# Designing a minibinder for a RelE/ParE family toxin

The target is a RelE/ParE family toxin from a type II toxin-antitoxin system of Lysobacter, and the sequence used may represent one domain of it. The binding site spans its N-terminal strand and the two helices that follow. All structures and binding outcomes here are computed predictions, not laboratory measurements.

Target sequence: MIRFAPRAVADLEALHAYLSRHAGYVRADHELASLVDWCGSFSIFPHRGTLRDDVLPGLRVAHHRERTAVALRVDEAHARVAILAVYPRGRDVDAALQTIGA

Starting binder, 78 residues: EEEEFDFEFELSEEEKEKLYKEIIAAFSALDKSGSPENFEVDFGFNDDNNIRISIKVDTKGDDKKELEKFMEKLKKLQ

Folding the sequences together gives this model.
Amino acid sequence: MIRFAPRAVADLEALHAYLSRHAGYVRADHELASLVDWCGSFSIFPHRGTLRDDVLPGLRVAHHRERTAVALRVDEAHARVAILAVYPRGRDVDAALQTIGA
Amino acid sequence: EEEEFDFEFELSEEEKEKLYKEIIAAFSALDKSGSPENFEVDFGFNDDNNIRISIKVDTKGDDKKELEKFMEKLKKLQ
């Protein structure tokens, strides 16, 4: 099972709003759905992405279609994956990750 | 006390797009309700790629309106 942290929900809404303004609602809805569906796949394949234990224990960063980065953390004790943040294309992910550990 | 609700769906791609938009809207509303710790909402896939949503509710929580609205939407999709 996966759970979206409040930060990740806000990131997804902001991405949808950005896409709605620049590509229209149909494209924005499709892109949001594609991303959320991909996040759901971590309930089956929870250990994808690059491990970033240097930021937080168990933190991983995975890229959807080489565009959108998602920060996630596997909670083995509860058999759950937390989606912590979503970073759009062009974001300095390494810099953005510094705020997750705060 | 906790109550637990489980929903499982087999949806077309078009129905999935609608569901995912509603999920994000519901999480946003629940996060803003002022009592997000009273609800646990998990999303995932089972082995045959059907969508599963699990909701646990702390019965002492007072702000159930957004959760009930979300659950009504889920029931319509079953």
């Amino acid at each position: 099972m996966i759970r979206f942290a409040p930060r990740a929900v806000a990131d997804l809404e902001a991405l949808h709003a950005y896409l709605s303004r620049h590509a229209g609602y149909v494209r924005a809805d499709h892109e949001l759905a594609s991303l959320v569906d991909w996040c759901g796949s971590f309930s089956i394949f929870p250990h994808r992405g690059t491990l970033r234990d240097d930021v937080l224990p168990g933190l991983r960063v995975a890229h959807h279609r080489e565009r959108t980065a998602v920060a996630l953390r596997v909670d083995e004790a509860h058999a759950r994956v937390a989606i912590l943040a979503v970073y759009p294309r062009g974001r300095d992910v390494d810099a953005a990750l510094q705020t997750i550990g705060a | 006390e906790e109550e637990e609700f489980d929903f499982e769906f087999e949806l077309s791609e078009e129905e999935k797009e609608k569901l995912y938009k509603e999920i994000i809207a519901a999480f946003s509303a629940l996060d803003k309700s002022g009592s997000p710790e009273n609800f646990e909402v998990d999303f995932g896939f089972n082995d045959d790629n059907n969508i599963r949503i699990s909701i646990k509710v702390d019965t002492k929580g007072d702000d159930k309106k957004e959760l009930e609205k979300f659950m009504e939407k889920l029931k319509k999709l079953q």

The binder meets this site with helix 1 and strand 2. Each candidate is made from the current lead, initially the starting binder, and compared with it. Target residues are labelled as such, and all others belong to the binder.

## The hydrophobic centre

The first candidate, F27N+F45L+I53Q, is a far poorer predicted binder, with no reliable placement on the target. In the current lead, F27 of helix 1 rests on target F4 and V9, while F45 of strand 2 lies against target D37, G40, S41 and I44. I53, in strand 3, has no lasting target contact. Losing both rings plausibly removes too much nonpolar surface, though the swaps cannot be judged separately.

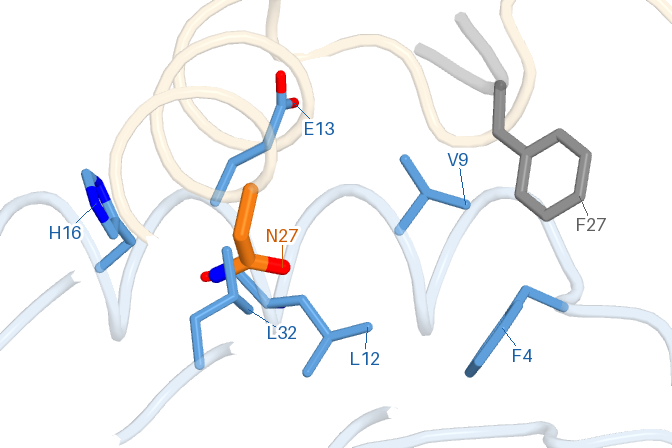
F27N near target F4, V9 and L12, laid onto the earlier pose, with the old side chain gray, the new one orange and target residues blue. Each close-up shows one of several predicted models, with close polar atoms joined by dashes; the description keeps to bonds found in a majority of the models.

With E40T+F43K+R52K, predicted binding is greatly reduced and the complex is again uncertain. E40 in strand 2 forms salt bridges with target R3 and R80, which threonine cannot do. F43 sits against target I2, F4, V36 and G40, a nonpolar setting that probably suits lysine poorly. R52 only grazes target M1.

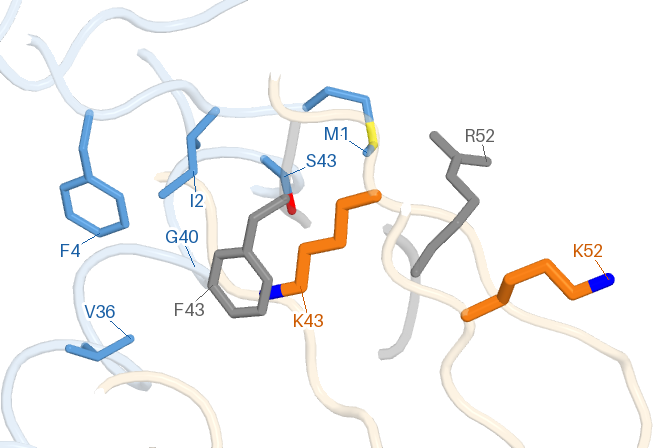
F43K and R52K laid onto the earlier pose, near target M1, I2, F4 and V36.

F27R+E40R+F43L also ranks far worse, and no dependable binding mode emerges. It puts one positive charge beside hydrophobic target F4 and V9 and another beside target R3 and R80, while shrinking residue 43. Any of these changes could contribute.

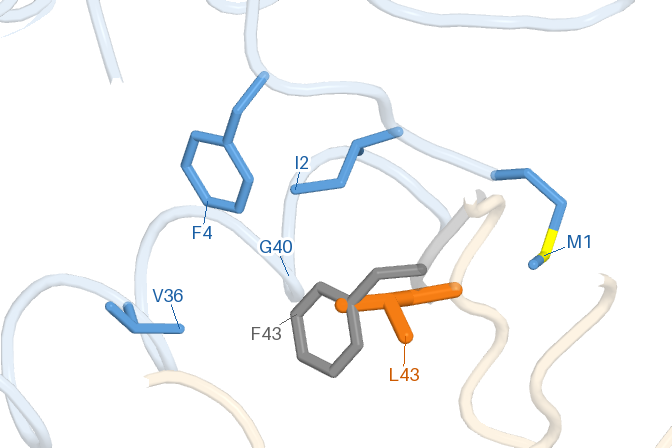
F43L laid onto the earlier pose, among target I2, F4, V36 and G40.

Predicted binding is sharply reduced for S28T+F45A+S54Y, whose position on the target is unresolved. S28 in helix 1 hydrogen-bonds to target E13, and S54 in strand 3 only brushes target M1. Threonine retains a hydroxyl, so the loss of the F45 ring is the likelier cause. The starting binder remains the current lead.

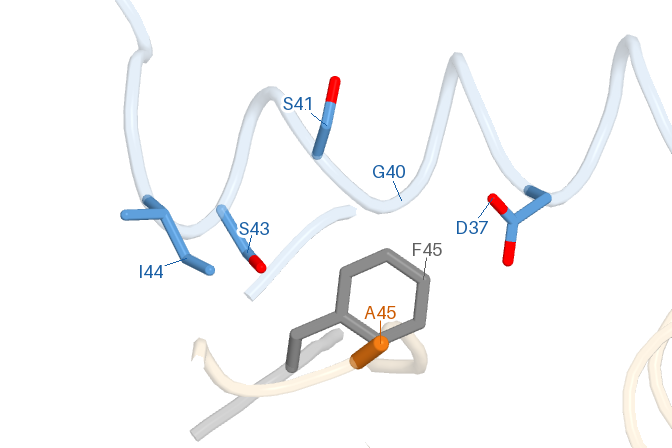
F45A laid onto the earlier pose, beside target D37, G40, S41 and I44.

## Helix 1 and the strand alongside it

E17I+V41I improves predicted binding and becomes the current lead. E17 in helix 1 hydrogen-bonds to target H30 and touches target A33. Isoleucine gives up that bond but lies against target D29, H30 and A33, adding nonpolar packing and removing a negative charge near an aspartate. Residue 41 only skims target I2 and R3 before and after, so the contacts point to position 17 without isolating it.

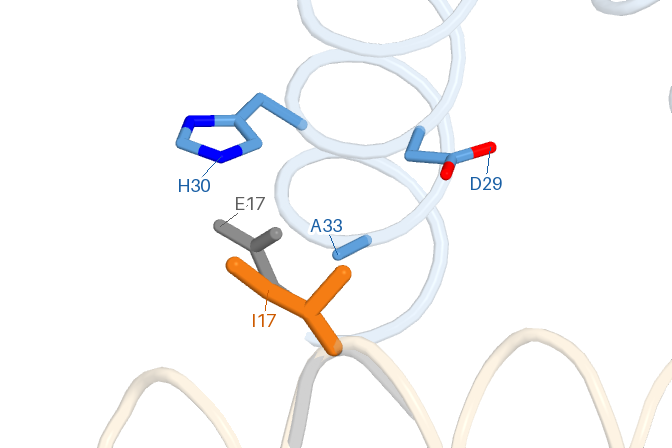
E17I beside target D29, H30 and A33.

A29R+N46I ranks worse and is set aside. Neither position, in helix 1 and strand 2 respectively, holds a steady target contact before or after. K16 even gains a salt bridge to target D37, so the contacts do not explain the decline.

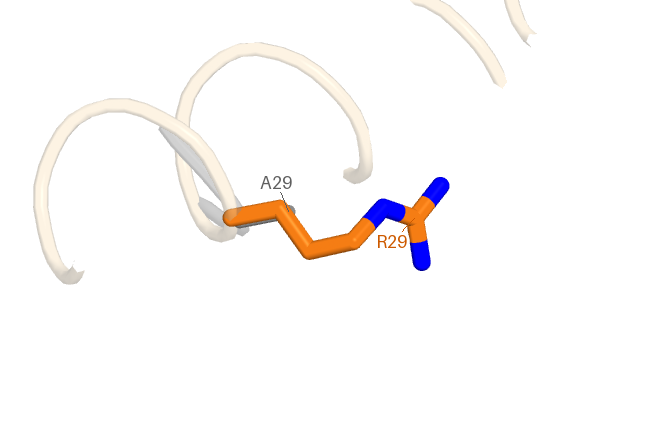
A29R, with no target residue near enough to be drawn.

F43G+F45R is a much poorer predicted binder. Residue 43 loses both its hydrophobic packing and its backbone hydrogen bond to target I2, and R45 finds no stable partner. The binder shifts: I41 now pairs with the backbone of target I2, while E40 and D42 lose their salt bridges to target R3. The two rings seem to help hold the strand in register.

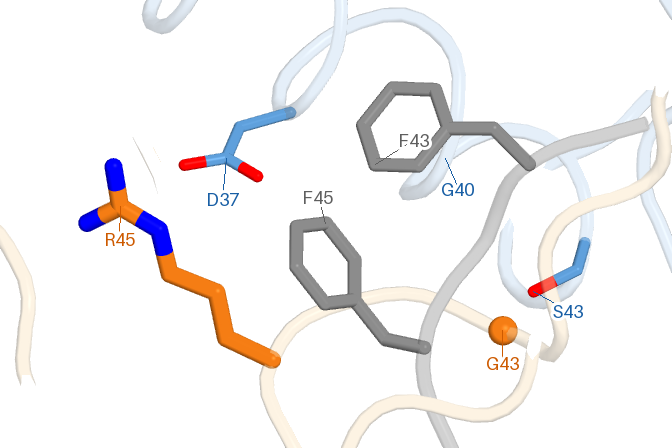
F43G and F45R near target D37, G40 and S43, with the old binder laid onto the new pose.

K21R+G44T+T59I ranks better and takes over as the current lead. K21 in helix 1 pairs with target D29, whereas the longer arginine forms a salt bridge with target E13, hydrogen-bonds to target H16 and rests on target L32. Nearby, I24 trades target F4 and V36 for target V9 and E13, F27 leaves target F4, and K16 pairs with target D37. T44 only grazes the target and loop residue I59 makes no steady contact, so the arginine is the likeliest contributor.

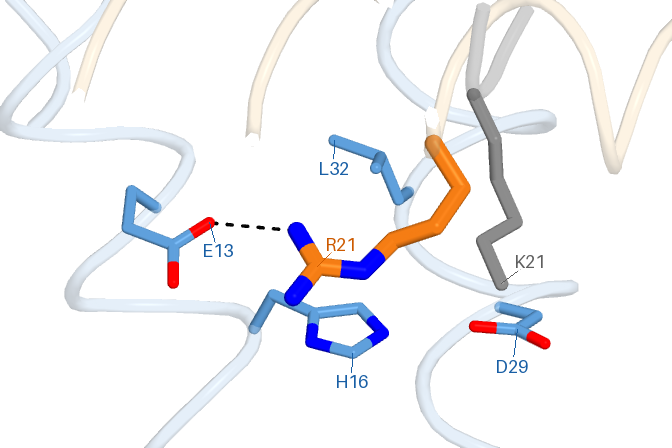
K21R among target E13, H16, D29 and L32.

For I24Y+E40D+T44A, predicted binding is greatly reduced and no trustworthy complex forms. I24 nestles among target V9, L12, E13 and L32, where tyrosine may be too bulky. Aspartate keeps the charge of E40 but has less reach toward target R3. T44 has little contact to lose.

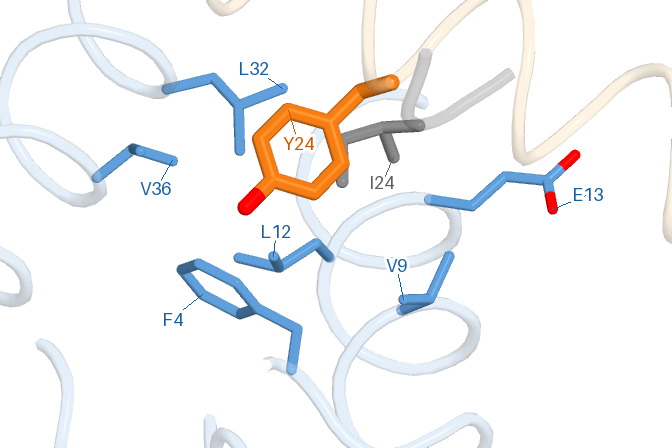
I24Y beside target V9, L12, E13 and L32.

## The region around target R3 and P6

D31Y+F39V ranks far worse. Tyrosine 31 in helix 1 settles on target P6, which the aspartate only brushes. In strand 2, however, F39 covers target P6 and V9, and valine maintains neither contact. R21 also switches from target E13 to target D29, while K32 takes up target E13. The uncovered nonpolar patch may outweigh what the tyrosine adds.

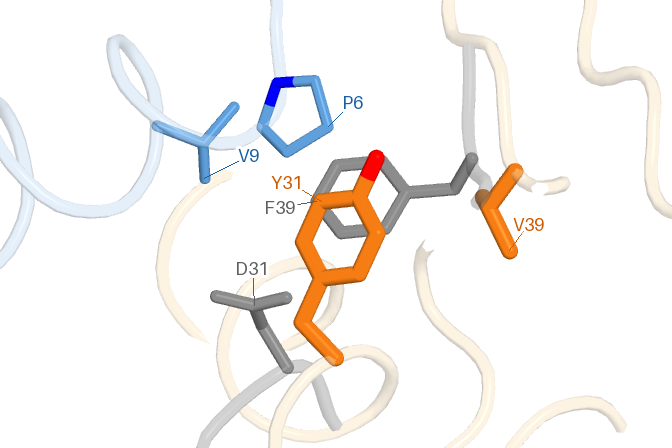
D31Y and F39V next to target P6 and V9.

Predicted binding is essentially unchanged by N38Y+D42I+T44A, so the current lead stays. D42 forms a salt bridge with target R3, while isoleucine instead lies against target M1, R3 and R80. E40 moves its own salt bridge from target R3 to R80, and residues 38 and 44 have little or no contact. Packing appears able to replace the charge at position 42 in this combination.

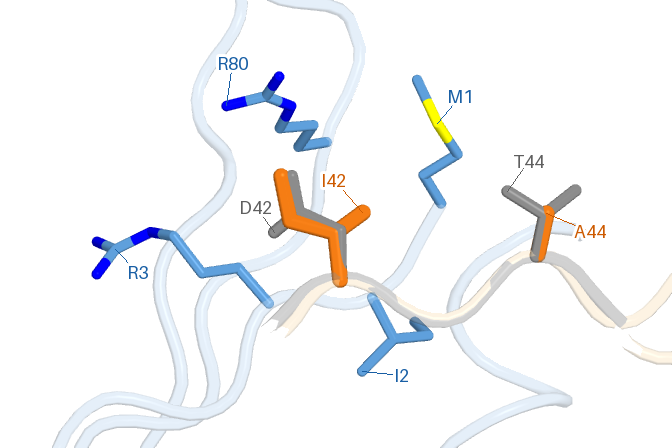
D42I and T44A near target M1, I2, R3 and R80.

I17K+F43V is a far poorer predicted binder. Lysine touches the same target residues as I17, namely D29, H30 and A33. Valine keeps the backbone bond to target I2 but no longer reaches target F4, and Y20 and R21 also lose contacts. Strand pairing may be insufficient without a large side chain at 43, although the new charge at 17 could share the blame.

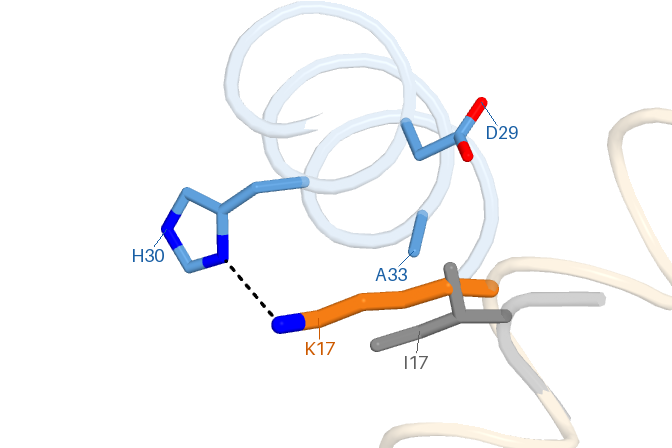
I17K against target D29, H30 and A33.

R21Q+S28P+F39R greatly reduces predicted binding. Glutamine still touches target H16 but cannot form the salt bridge to target E13. Residue 28 moves from target E13 to V9, and proline is likely to distort helix 1. R39 retains target P6 but loses target V9, bringing a charge to a nonpolar patch.

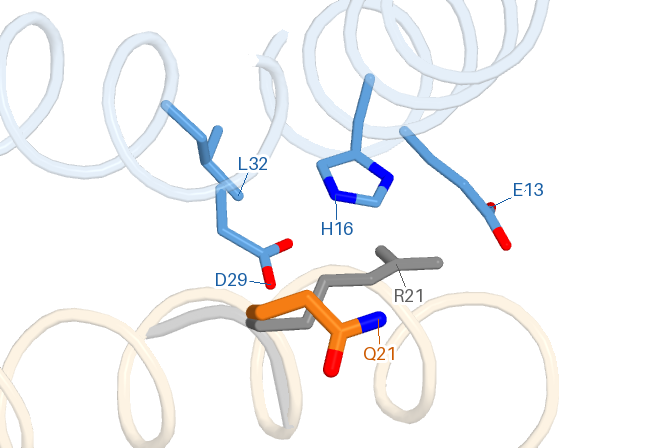
R21Q near target E13, H16, D29 and L32.

S28G+A29R+D31Y improves predicted binding and is adopted as the current lead. Y31 now spreads across target P6, R7 and A10. Glycine gives up the serine's packing on target E13 and may make room for the ring, while R29 has no steady contact. R21 returns to target D29, and K32 pairs with target E13. Both D31Y and A29R appeared earlier in poorer candidates, so their value must be read in context. Here the tyrosine works alongside an intact F39.

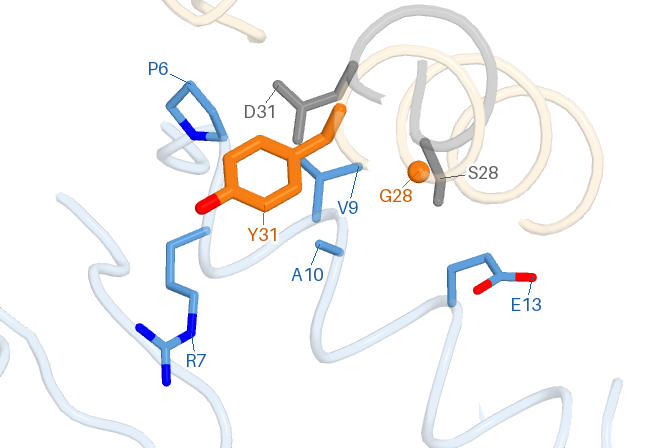
D31Y and S28G beside target P6, R7, V9, A10 and E13.

## The aromatic side chains of helix 1 and strand 2

Y20W+I41A ranks far worse. Y20 in helix 1 lies on target A33, V36 and D37 and hydrogen-bonds to that aspartate. Tryptophan, larger and lacking the hydroxyl, retains only target V36. A41 preserves the backbone bond that I41 makes with target F4, but F39 loses target V9 and D42 its salt bridge to target R3. Both the helix and the strand seem less well seated.

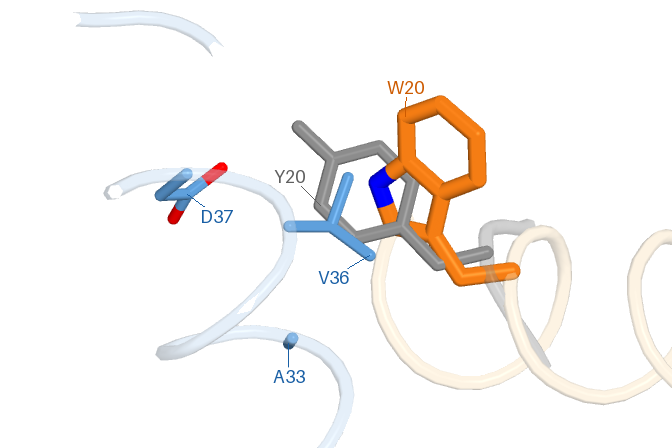
Y20W beside target A33, V36 and D37.

Predicted binding is reduced with A25V+F39V+I51L. V25 in helix 1 gains contact with target H16, and residue 51 in strand 3 stays clear of the target. V39 only skims the surface that the phenylalanine covers, and Y31 loses target R7. I41 reaches target V9 instead, perhaps compensating in part.

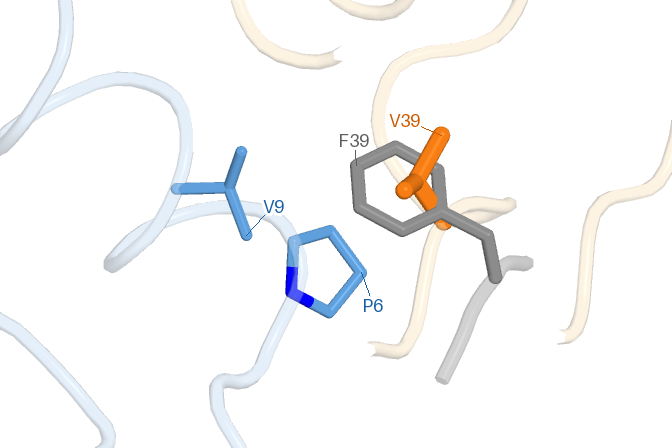
F39V near target P6 and V9.

Y20W+I41Y+F45I is a much poorer predicted binder. Tryptophan keeps target A33 and V36 but again loses the hydrogen bond to target D37. Y41 lacks the backbone bond to target F4, and I45 makes only glancing contacts where F45 rests on target I2 and G40. F39 and D42 lose packing too, suggesting that the strand has loosened.

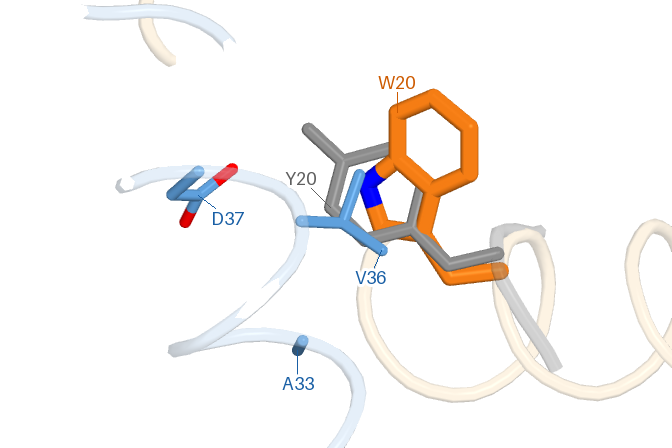
Y20W against target A33, V36 and D37.

With F39L+F45S, predicted binding is sharply reduced. Leucine only grazes target P6 and its neighbours, while the small, polar serine no longer holds on to target I2 and G40. The strand thus loses nonpolar contact at both ends.

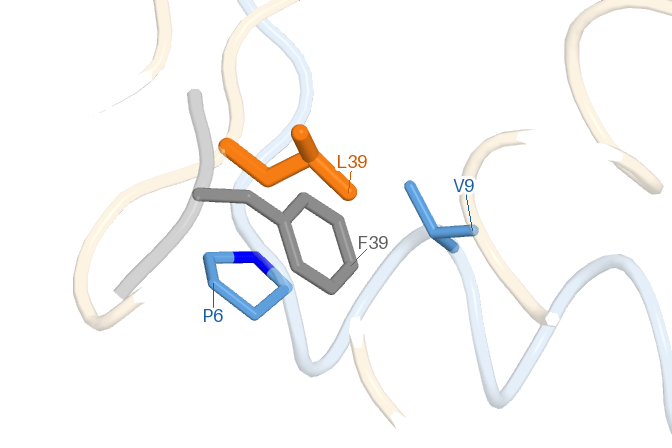
F39L near target P6 and V9.

K16N+Y31V+F39L ranks about the same, and the current lead is kept. Asparagine gives up the salt bridge to target D37, but the binder's E13 also no longer sits near that like charge, which may offset the loss. V31 retains target P6 and A10, though not R7, and L39 only brushes target P6. Because leucine at 39 is tolerated here, F45S is the likelier cause of the previous decline.

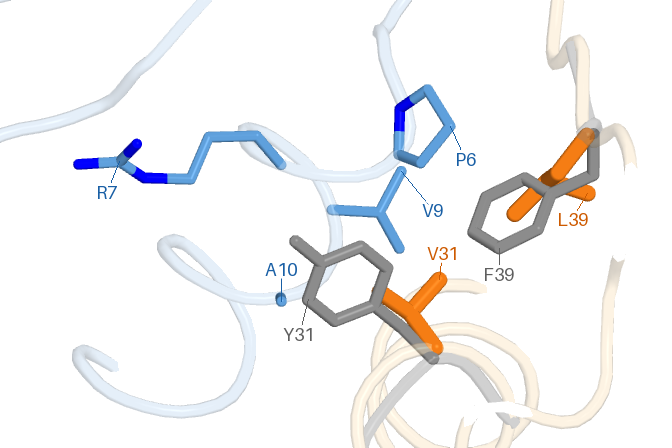
Y31V and F39L near target P6, R7, V9 and A10.

## The complete interface

The best design carries E17I+V41I, K21R+G44T+T59I and S28G+A29R+D31Y. It ranks far better than the starting binder, and its interface is predicted with confidence.

Final sequence: EEEEFDFEFELSEEEKIKLYREIIAAFGRLYKSGSPENFEIDFTFNDDNNIRISIKVDIKGDDKKELEKFMEKLKKLQ

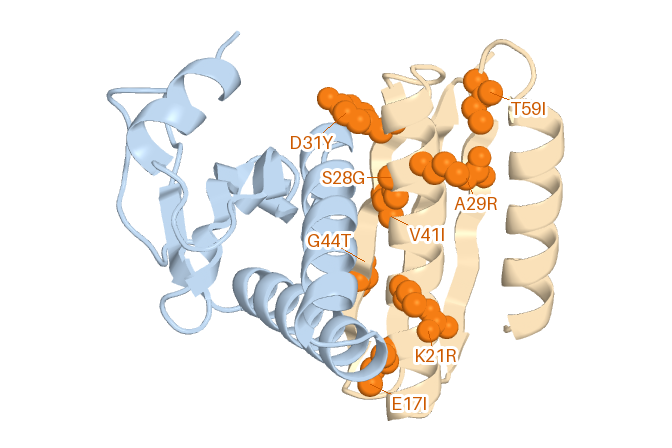
The final complex, with the target pale blue, the binder pale orange and side chains that differ from the start shown as orange spheres.

The predictions favor a binder strand that pairs with the target's N-terminal strand, through the backbone of I41 to target F4 and of F43 to target I2. They favor phenylalanine at 43 and 45, against target F4, I2 and G40. Every candidate replacing either ring ranks far worse, although each also carries other swaps. The same holds for E40, which faces target R3, whereas position 42 can accept isoleucine.

Along helix 1, the favored side chains are a nonpolar isoleucine at 17 against target A33, tyrosine at 20 to hydrogen-bond with target D37, and a compact isoleucine at 24 against target L12 and L32. R21 and K32 supply positive charges for target D29 and E13. The patch around target P6, V9 and A10 suits nonpolar cover from positions 31 and 39, with tyrosine and phenylalanine in the best design and valine and leucine comparable in one combination.

The predictions argue against small or charged residues at 43 and 45, larger rings at 20 and 24, valine or arginine at 39, and proline within helix 1.